# Minibinder mutations against a HigB family toxin

The target was a type II toxin-antitoxin system HigB family toxin from Bacteroidota.

Target sequence: MVIITKGAIHEFVKKYPGAAGPLNDWFKKASQADWKSFASVKSTFNTVDAIGEDRYVFDIGGNNFRLIAMIHFTIRTLYIRAILTHKEYDALSRLKKLTAL

Starting binder: MTREELKALLKRAAKEAKRRVRRESGGDPEAYKSLFNKYADSKDPLLAIIFHIAKADNEEYIEDDIESLLEGQFPPDLERDVRNLYRAL

Folding the sequences together gives this model.
């Protein structure tokens, strides 16, 4: 997949250096993948969840972080919309604001 | 169109997209974020690409994203579509 933007990973790692390893592992797998549907994404990352409005949430570093991405399968492009701590993710989920990211 | 000409066109389109959001937001940071997200949510894949690239705070990230697009699976009619988008911005 083409991933936009790597800059989002770089900026998050400045704030949370412990995210570097897990985000780099996620990036490598996602960039090498050729996802045609949500089922394909789930084959690569079995804990991925669809949250509506073309948005998907990935578990990063087990239960530590969440990556919210928008995916356009037709052009094999993934857009990083947010990278959050699990606490930030849970707060936004309770407020039903995840699709606003 | 050559690969280098397409890169230059994509950079110009991203700059124009950013200028458009700045104008429409009137210098309000909250309107700026909201307008970027509105355009980035487009069901038109090219609009979504351009506005996601344009969100980057520095030109190095914009250039890296454009390189990744051109190495990837960008649509066959890209030159025409990017020209039309640029003129519409």
């Amino acid at each position: 997949m083409v991933i936009i933007t790597k800059g989002a990973i770089h900026e998050f790692v400045k704030k949370y250096p412990g995210a570097a390893g897990p985000l780099n592992d996620w990036f490598k797998k996602a960039s090498q993948a050729d996802w045609k549907s949500f089922a394909s994404v789930k084959s690569t990352f079995n804990t991925v969840d669809a949250i509506g409005e073309d948005r998907y949430v990935f578990d990063i570093g087990g239960n530590n972080f969440r990556l919210i991405a928008m995916i356009h399968f037709t052009i094999r492009t993934l857009y990083i919309r947010a990278i959050l701590t699990h606490k930030e993710y849970d707060a936004l989920s309770r407020l039903k604001k995840l699709t606003a990211l | 169109m050559t690969r280098e000409e397409l890169k230059a066109l994509l950079k110009r389109a991203a700059k124009e997209a950013k200028r458009r959001v700045r104008r429409e937001s009137g210098g309000d940071p909250e309107a700026y974020k909201s307008l970027f997200n509105k355009y980035a949510d487009s069901k038109d894949p090219l609009l979504a690409i351009i506005f996601h690239i344009a969100k980057a705070d520095n030109e190095e990230y914009i250039e890296d994203d454009i390189e990744s697009l051109l190495e990837g699976q960008f649509p066959p009619d890209l030159e025409r579509d990017v020209r039309n988008l640029y003129r519409a911005l």

All structures and outcomes here were computed predictions of the binding interface, not measurements.

## 1. Y61N/Q73D

In the starting binder, Tyr61 on helix 4 lay against the target's Gly7, His10 and Glu11, hydrogen bonding to Glu11. Loop residue Gln73 rested on target Arg76. With Y61N/Q73D, the binder was predicted to hold the target less firmly, so the start remained the best design so far. Asn61 only grazed target Glu11, and Asp73 target Val2. Losing the broad aromatic ring probably contributed.

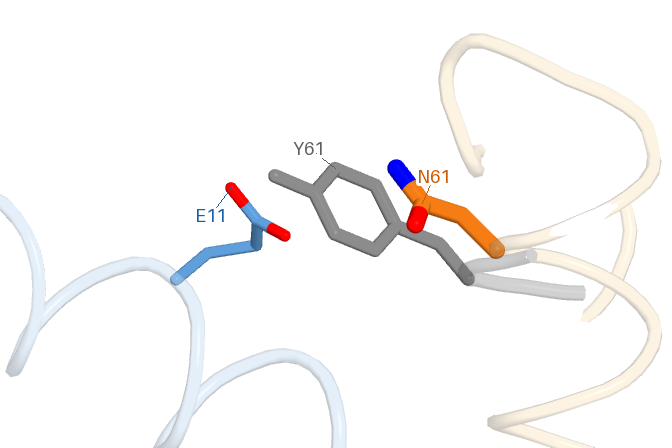
Y61N near target Glu11, with the old binder overlaid on the new pose, the old side chain gray, the new one orange and target residues blue. Only one of the repeated predictions is pictured each time, with dashes for its possible hydrogen bonds; the text goes by what most predictions agree on, which may be fewer bonds.

## 2. I53V/L69K

The binder's Ile53 (helix 3) and Leu69 (helix 4) both leaned on Ile4, in a target strand. It would seem that I53V/L69K left predicted affinity far lower, and the pair was dropped. The binder could not be placed reliably. Shortening one side chain and charging the other may have spoiled the nonpolar cover over Ile4.

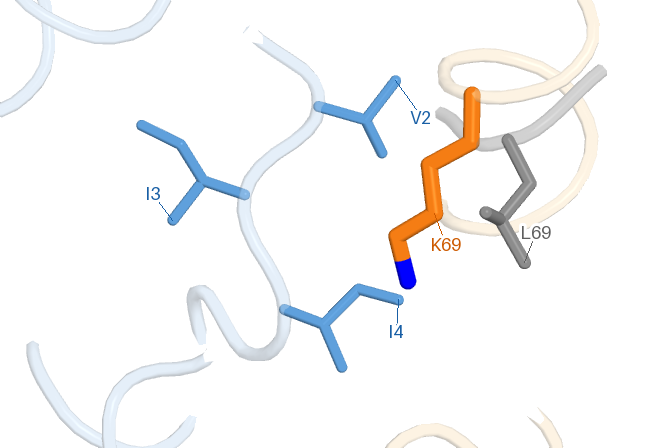
L69K overlaid on the earlier pose, beside target Val2, Ile3 and Ile4.

## 3. S42M/H52S

Binder loop residue Ser42 brushed target His72, while His52 on helix 3 sat against target Met70, Tyr79 and Arg81. Looking at S42M/H52S, the predicted binding verdict was unfavorable, and neither mutation was kept. No dependable pose emerged. Serine may have been too short to reach Tyr79, or methionine may have disturbed the loop.

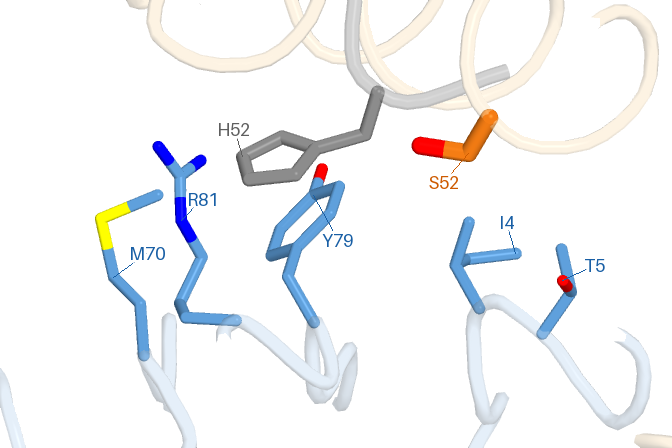
H52S with target Met70, Tyr79 and Arg81.

## 4. S42G/I49K

This candidate changed binder Ser42, at the edge of target His72, and Ile49, which reached from helix 3 to target Ile75 and Tyr79. With S42G/I49K, the modelled binder held the target far less firmly and was discarded. Its position was uncertain. Burying lysine against nonpolar side chains would be costly, and glycine may also have loosened the loop.

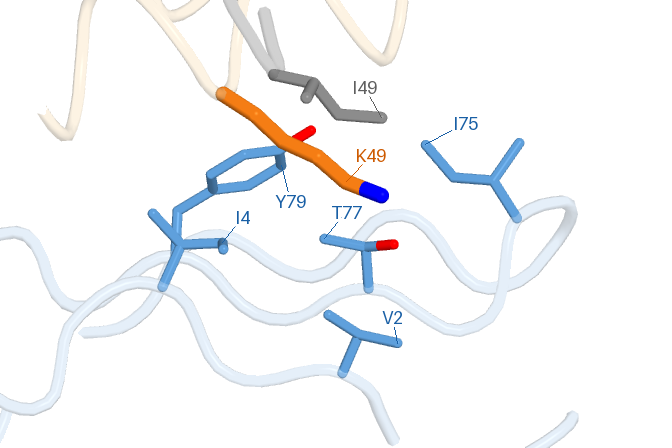
I49K with target Ile4, Ile75 and Tyr79.

## 5. N37V/L69I

Binder Asn37 on helix 2 lightly touched target Arg81 and Ala100, and Leu69 rested on target Ile4. It would seem that N37V/L69I left predicted affinity about where it was, so the starting design stayed. Val37 remained peripheral, and Ile69 still met Ile4. Binder Asp65 traded its hydrogen bond to target Thr5 for one to the Lys6 backbone. Isoleucine presumably sufficed because it matches leucine's size and nonpolar character.

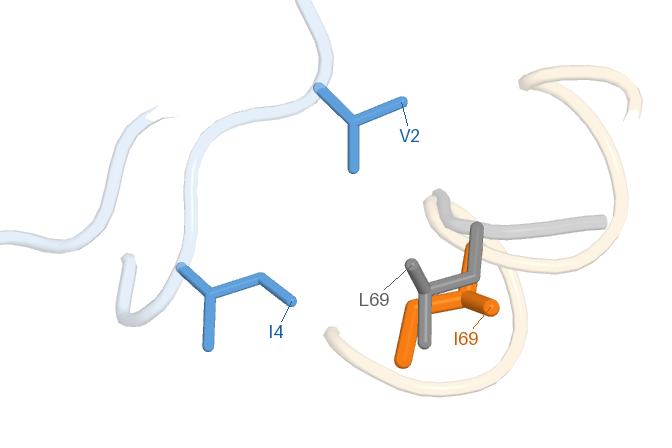
L69I beside target Val2 and Ile4.

## 6. D41A/K55N

Binder Asp41 on helix 2 formed salt bridges with the target's Arg55 and Arg81. Binder Lys55 on helix 3 put a like charge near that same Arg81. Looking at D41A/K55N, the computed binding verdict was unfavorable, and the pair was set aside. Ala41 merely brushed target Met70, and Asn55 had no lasting contact. Losing the salt bridges probably outweighed any relief from repulsion.

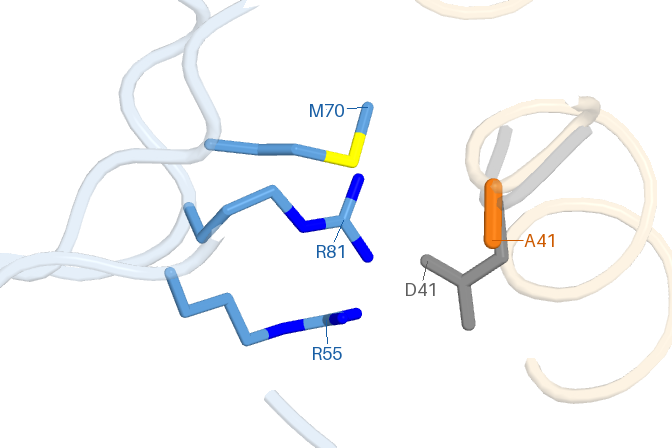
D41A with target Arg55, Met70 and Arg81.

## 7. S42F/L69M

Binder Ser42 skimmed target His72, and Leu69 covered target Ile4. With S42F/L69M, the binder was predicted to hold the target far less firmly, and it was not kept. No trustworthy pose was found. Methionine preserved the nonpolar character at 69, which made the bulky ring in the loop a plausible cause, though neither mutation was tested alone.

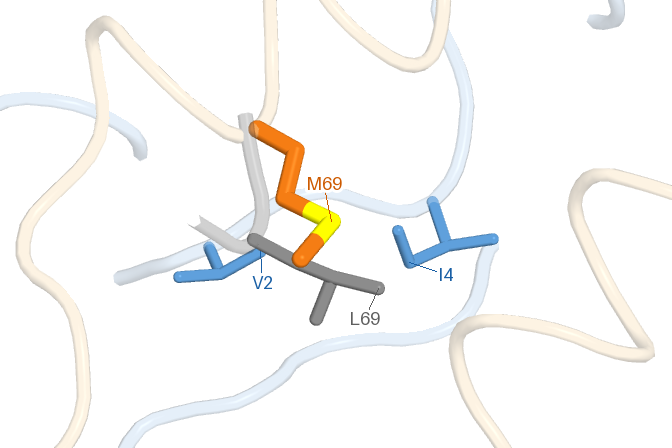
L69M beside target Val2 and Ile4.

## 8. H52F/L69T

Binder His52 lay against target Met70, Tyr79 and Arg81, and Leu69 against target Ile4. It would seem that H52F/L69T left expected affinity far lower, and both were dropped. The arrangement of the complex was unresolved. Phenylalanine removed hydrogen bonding ability at 52, while threonine offered Ile4 less nonpolar surface, and either could have mattered.

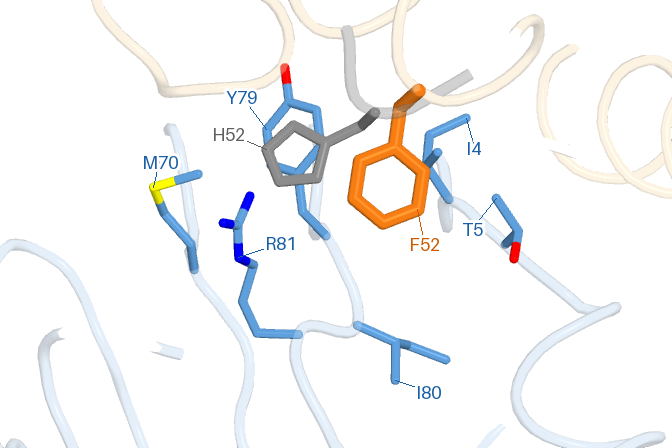
H52F with target Met70, Tyr79 and Arg81.

## 9. L46F/H52D

On binder helix 3, Leu46 had no regular target contact, whereas His52 met target Met70, Tyr79 and Arg81. Looking at L46F/H52D, the predicted binding verdict was strongly unfavorable, leaving the start in place. The binder had no reliable placement. Despite the nearby arginine, a partly buried aspartate may have been costly, or Phe46 may have strained the binder's fold.

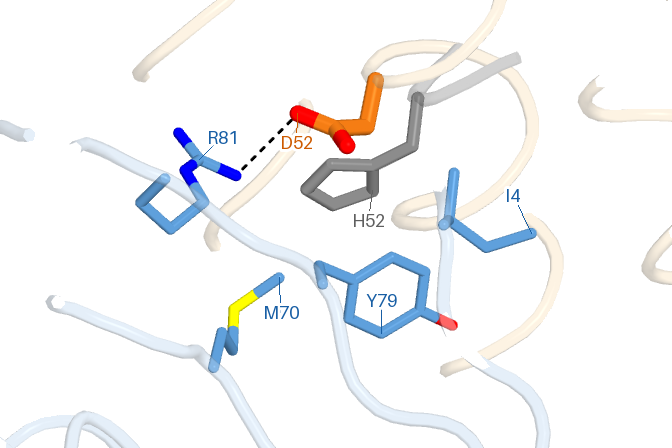
H52D with target Met70, Tyr79 and Arg81.

## 10. H52N/K55R

Binder His52 contacted target Met70, Tyr79 and Arg81, with binder Lys55 close to the positive charge of Arg81. With H52N/K55R, the binder was predicted to hold the target more firmly, and it became the best design so far. Asn52 kept only the Tyr79 contact. The binder's new Arg55 hydrogen bonded to the backbone of target Arg81, though the like charges remained close. Binder Ala48 also reached target Tyr79, and Asp65 bonded to the target's Lys6 backbone. Arginine's reach and extra hydrogen bond donors may have helped, but its share could not be separated from that of Asn52.

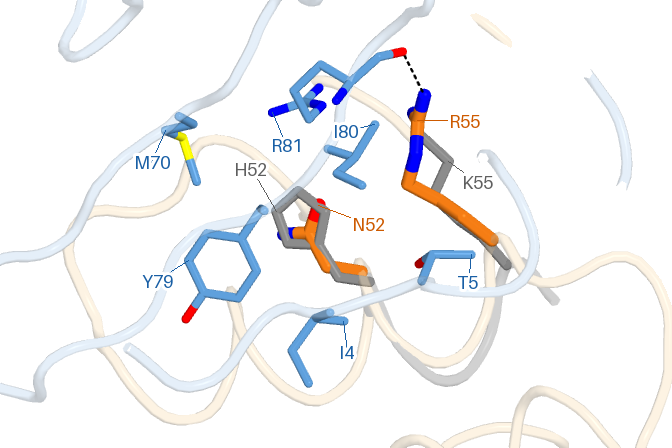
H52N/K55R with target Tyr79, Ile80 and Arg81.

## 11. P45V/D57N

In the H52N/K55R binder, Pro45 at the start of helix 3 rested on target Ile75, and loop residue Asp57 sat near the like charge of target Glu11. It would seem that P45V/D57N left predicted affinity far lower, and neither was adopted. No credible pose resulted. Proline's rigidity may have positioned the helix, or Asp57 may have mattered despite the apparent repulsion.

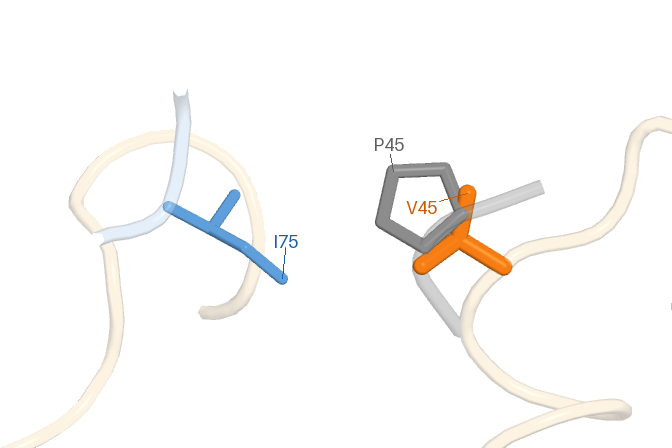
P45V overlaid on the earlier pose, beside target Ile75.

## 12. F36L/Q73Y

In the best design so far, neither Phe36 on helix 2 nor loop residue Gln73 touched the target consistently. Looking at F36L/Q73Y, the predicted binding verdict was favorable, and both were carried forward. Leu36 stayed clear of the target, while Tyr73 lay against target Arg76. Binder Arg55 added a hydrogen bond to the target's Ile80 backbone, and the binder's Asn37 backbone bonded to target Arg81, though Asp65 lost its bond to target Lys6. An aromatic ring suits arginine's flat charged group, but Leu36 could also have helped indirectly.

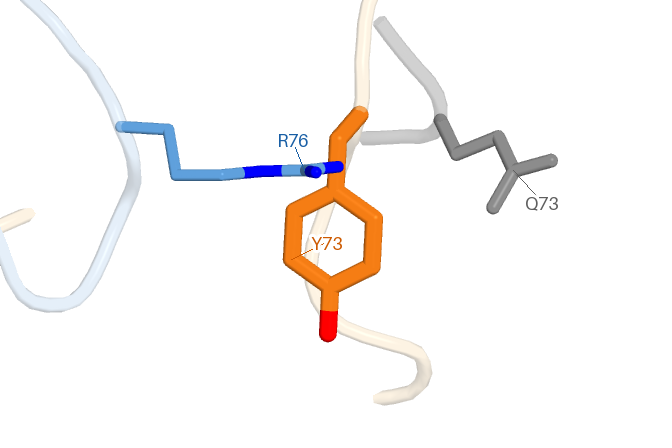
Q73Y beside target Arg76.

## 13. P45I/R55F

Binder Pro45 touched target Ile75, and binder Arg55 lay along target Arg81, hydrogen bonding to the backbone there and at Ile80. With P45I/R55F, the modelled binder held the target far less firmly and was discarded. Ile45 still met Ile75, but Phe55 made no stable contact. The lost backbone bonds were a likely cause, although replacing proline may have added to the cost.

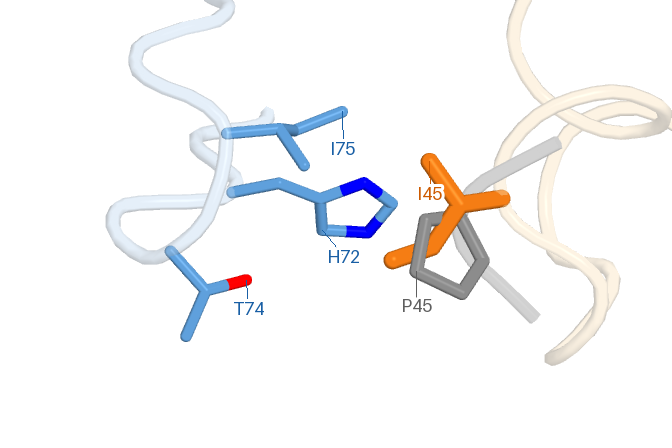
P45I with target His72, Thr74 and Ile75.

## 14. L47V/I53M

On binder helix 3, Leu47 had no persistent target contact, and Ile53 leaned on target Ile4. It would seem that L47V/I53M left predicted affinity higher, making this the best design so far. Val47 stayed off the interface, and Met53 kept the Ile4 contact. Binder Asp57 settled against target Glu11 and Asp65 regained the target's Lys6 backbone, while the Asn37 backbone let go of target Arg81. Flexible methionine may have fitted Ile4 better, but the contacts did not clearly explain the gain.

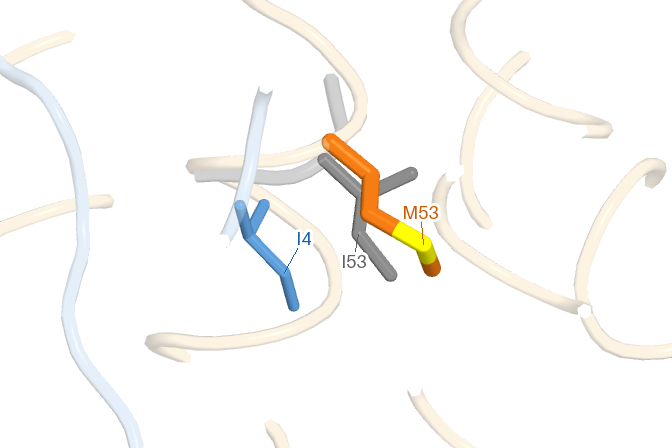
I53M beside target Ile4.

## 15. N37D/N52F

Binder Asn37 now hydrogen bonded to the backbone of target Ala100, and Asn52 rested on target Tyr79. Looking at N37D/N52F, the computed binding verdict was strongly unfavorable, and the pair was dropped. The binder shifted, leaving Asp37 without a steady partner and Phe52 against target Thr5 and Gly7. Binder Asp64 gained a salt bridge to target Lys6, but Asp41 lost its salt bridges and Pro45 left target Ile75. As in candidate 8, phenylalanine may have fitted poorly at 52.

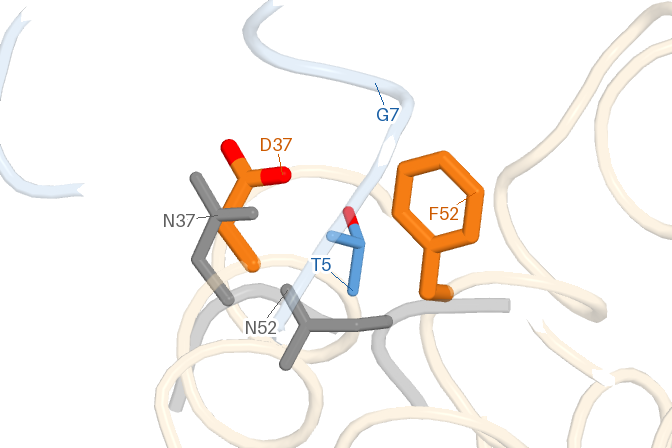
N37D/N52F with target Thr5 and Gly7, the old binder overlaid on the new pose.

## 16. M53R/D57N

Binder Met53 covered target Ile4, and Asp57 touched target Glu11 despite their matching charges. With M53R/D57N, the binder was expected to hold the target far less firmly, and it was not kept. The pose moved, and neither new residue found a lasting contact. Binder Ile49 also lost target Ile75 and Tyr79. Arginine probably suited the nonpolar Ile4 poorly, though D57N had also been part of the large loss in candidate 11.

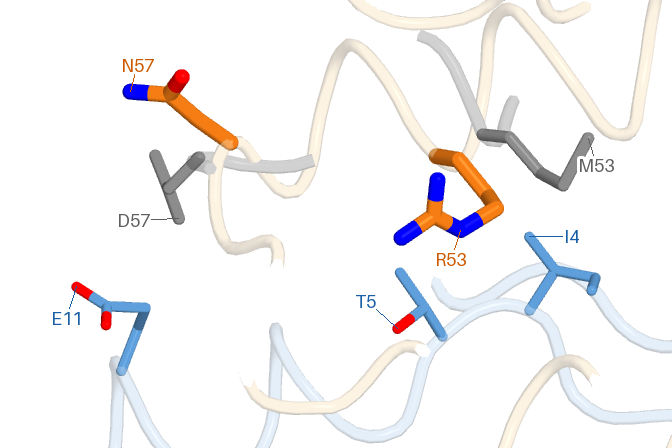
M53R/D57N with target Ile4, Thr5 and Glu11.

## 17. D65Q/S68I

On binder helix 4, Asp65 sat against target Ile4 and Thr5, hydrogen bonding to Thr5 and the Lys6 backbone. Binder Ser68 grazed target Val2 and Lys6. It would seem that D65Q/S68I left predicted affinity far lower, and both were rejected. The binder's placement was doubtful. A short carboxylate suits the exposed backbone at the start of a target helix, and the longer glutamine may have missed it. Ile68 could also have crowded the site.

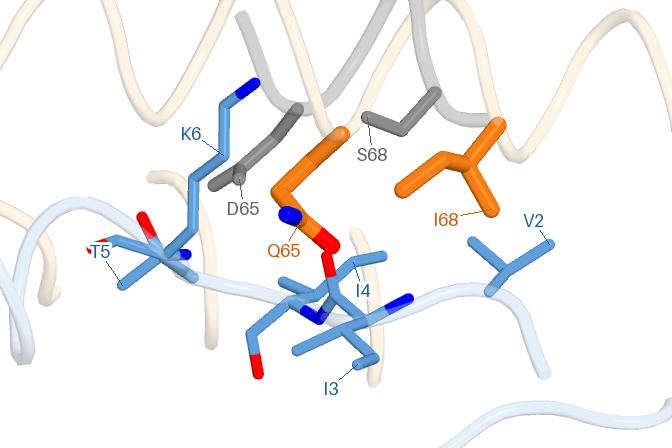
D65Q/S68I overlaid on the earlier pose, with target Val2, Ile4, Thr5 and Lys6.

## 18. S42T/D65E

Binder Ser42 lightly touched target His72, and Asp65 hydrogen bonded to target Thr5 and the Lys6 backbone. Looking at S42T/D65E, the predicted binding verdict was strongly unfavorable, and the best design so far stood. No pose could be trusted. Glutamate kept the charge, suggesting that length mattered at 65, but every candidate that replaced Ser42 had also fared worse.

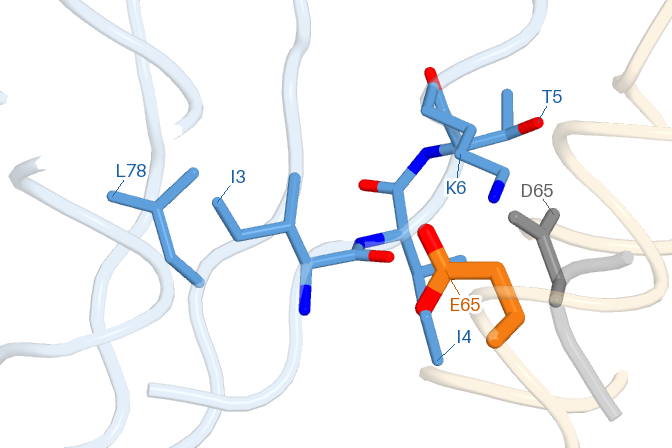
D65E overlaid on the earlier pose, with target Ile4, Thr5 and Lys6.

## 19. A40M/Y61Q

Binder Ala40 on helix 2 skimmed target Met70 and Arg81. Tyr61 spanned target Gly7, His10 and Glu11, hydrogen bonding to Glu11. With A40M/Y61Q, the binder was predicted to hold the target far less firmly, and it was dropped. Met40 reached Arg81, but Gln61 only brushed Gly7 and Glu11, and binder Asp57 no longer pressed against Glu11. As in candidate 1, a polar amide seemed a poor substitute for the ring.

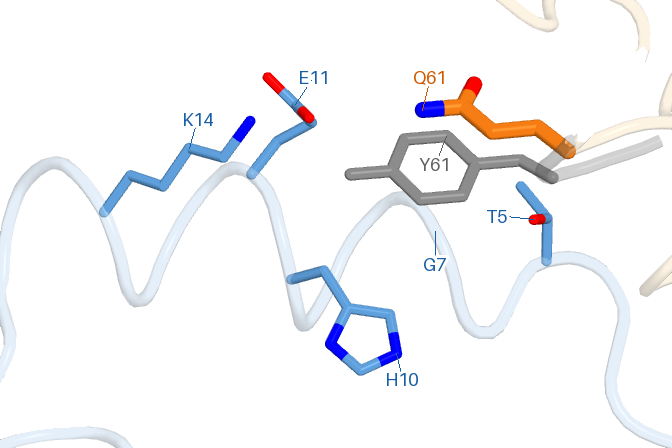
Y61Q with target Gly7, His10 and Glu11.

## The best design and what the target favored

Candidate 14 was the best overall, carrying F36L/L47V/H52N/I53M/K55R/Q73Y. It was predicted to bind far better than the start, with a confidently modelled interface.

Final binder: MTREELKALLKRAAKEAKRRVRRESGGDPEAYKSLLNKYADSKDPLVAIIFNMARADNEEYIEDDIESLLEGYFPPDLERDVRNLYRAL

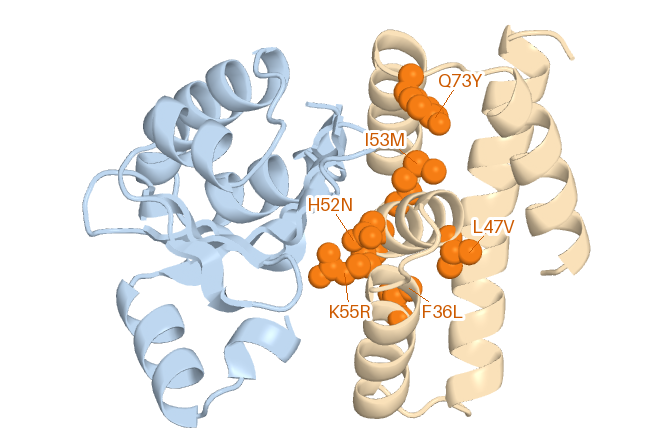
The final complex, with the target pale blue, the binder pale orange and side chains that differ from the start shown as orange spheres.

Mutations came in pairs, so preferences at single positions were inferences. The predictions favored nonpolar cover for the target's Val2, Ile4, Ile75 and Tyr79, supplied by binder Pro45, Ile49, Met53 and Leu69. Isoleucine was tolerated at 69, but every candidate with a charge at 49, 53 or 69 fared far worse. At binder position 52, beside target Tyr79, the small neutral asparagine was favored, while serine, aspartate and phenylalanine appeared only in losses.

Around that patch, the predictions favored binder Asp41 against target Arg55 and Arg81, and binder Arg55 donating hydrogen bonds to the target's Ile80 and Arg81 backbone. They also favored the short binder Asp65 at target Thr5 and Lys6, and the ring of binder Tyr61 over target Gly7, His10 and Glu11. Binder Tyr73 arrived with a gain, though its contact with target Arg76 was not a feature of the final interface.

The predictions argued against lengthening binder Asp65, shrinking Tyr61, or replacing Ser42 or Pro45. They also gave no support to removing a charge merely because a like charge lay nearby, since every candidate that neutralized binder position 55 or 57 was predicted to bind less well.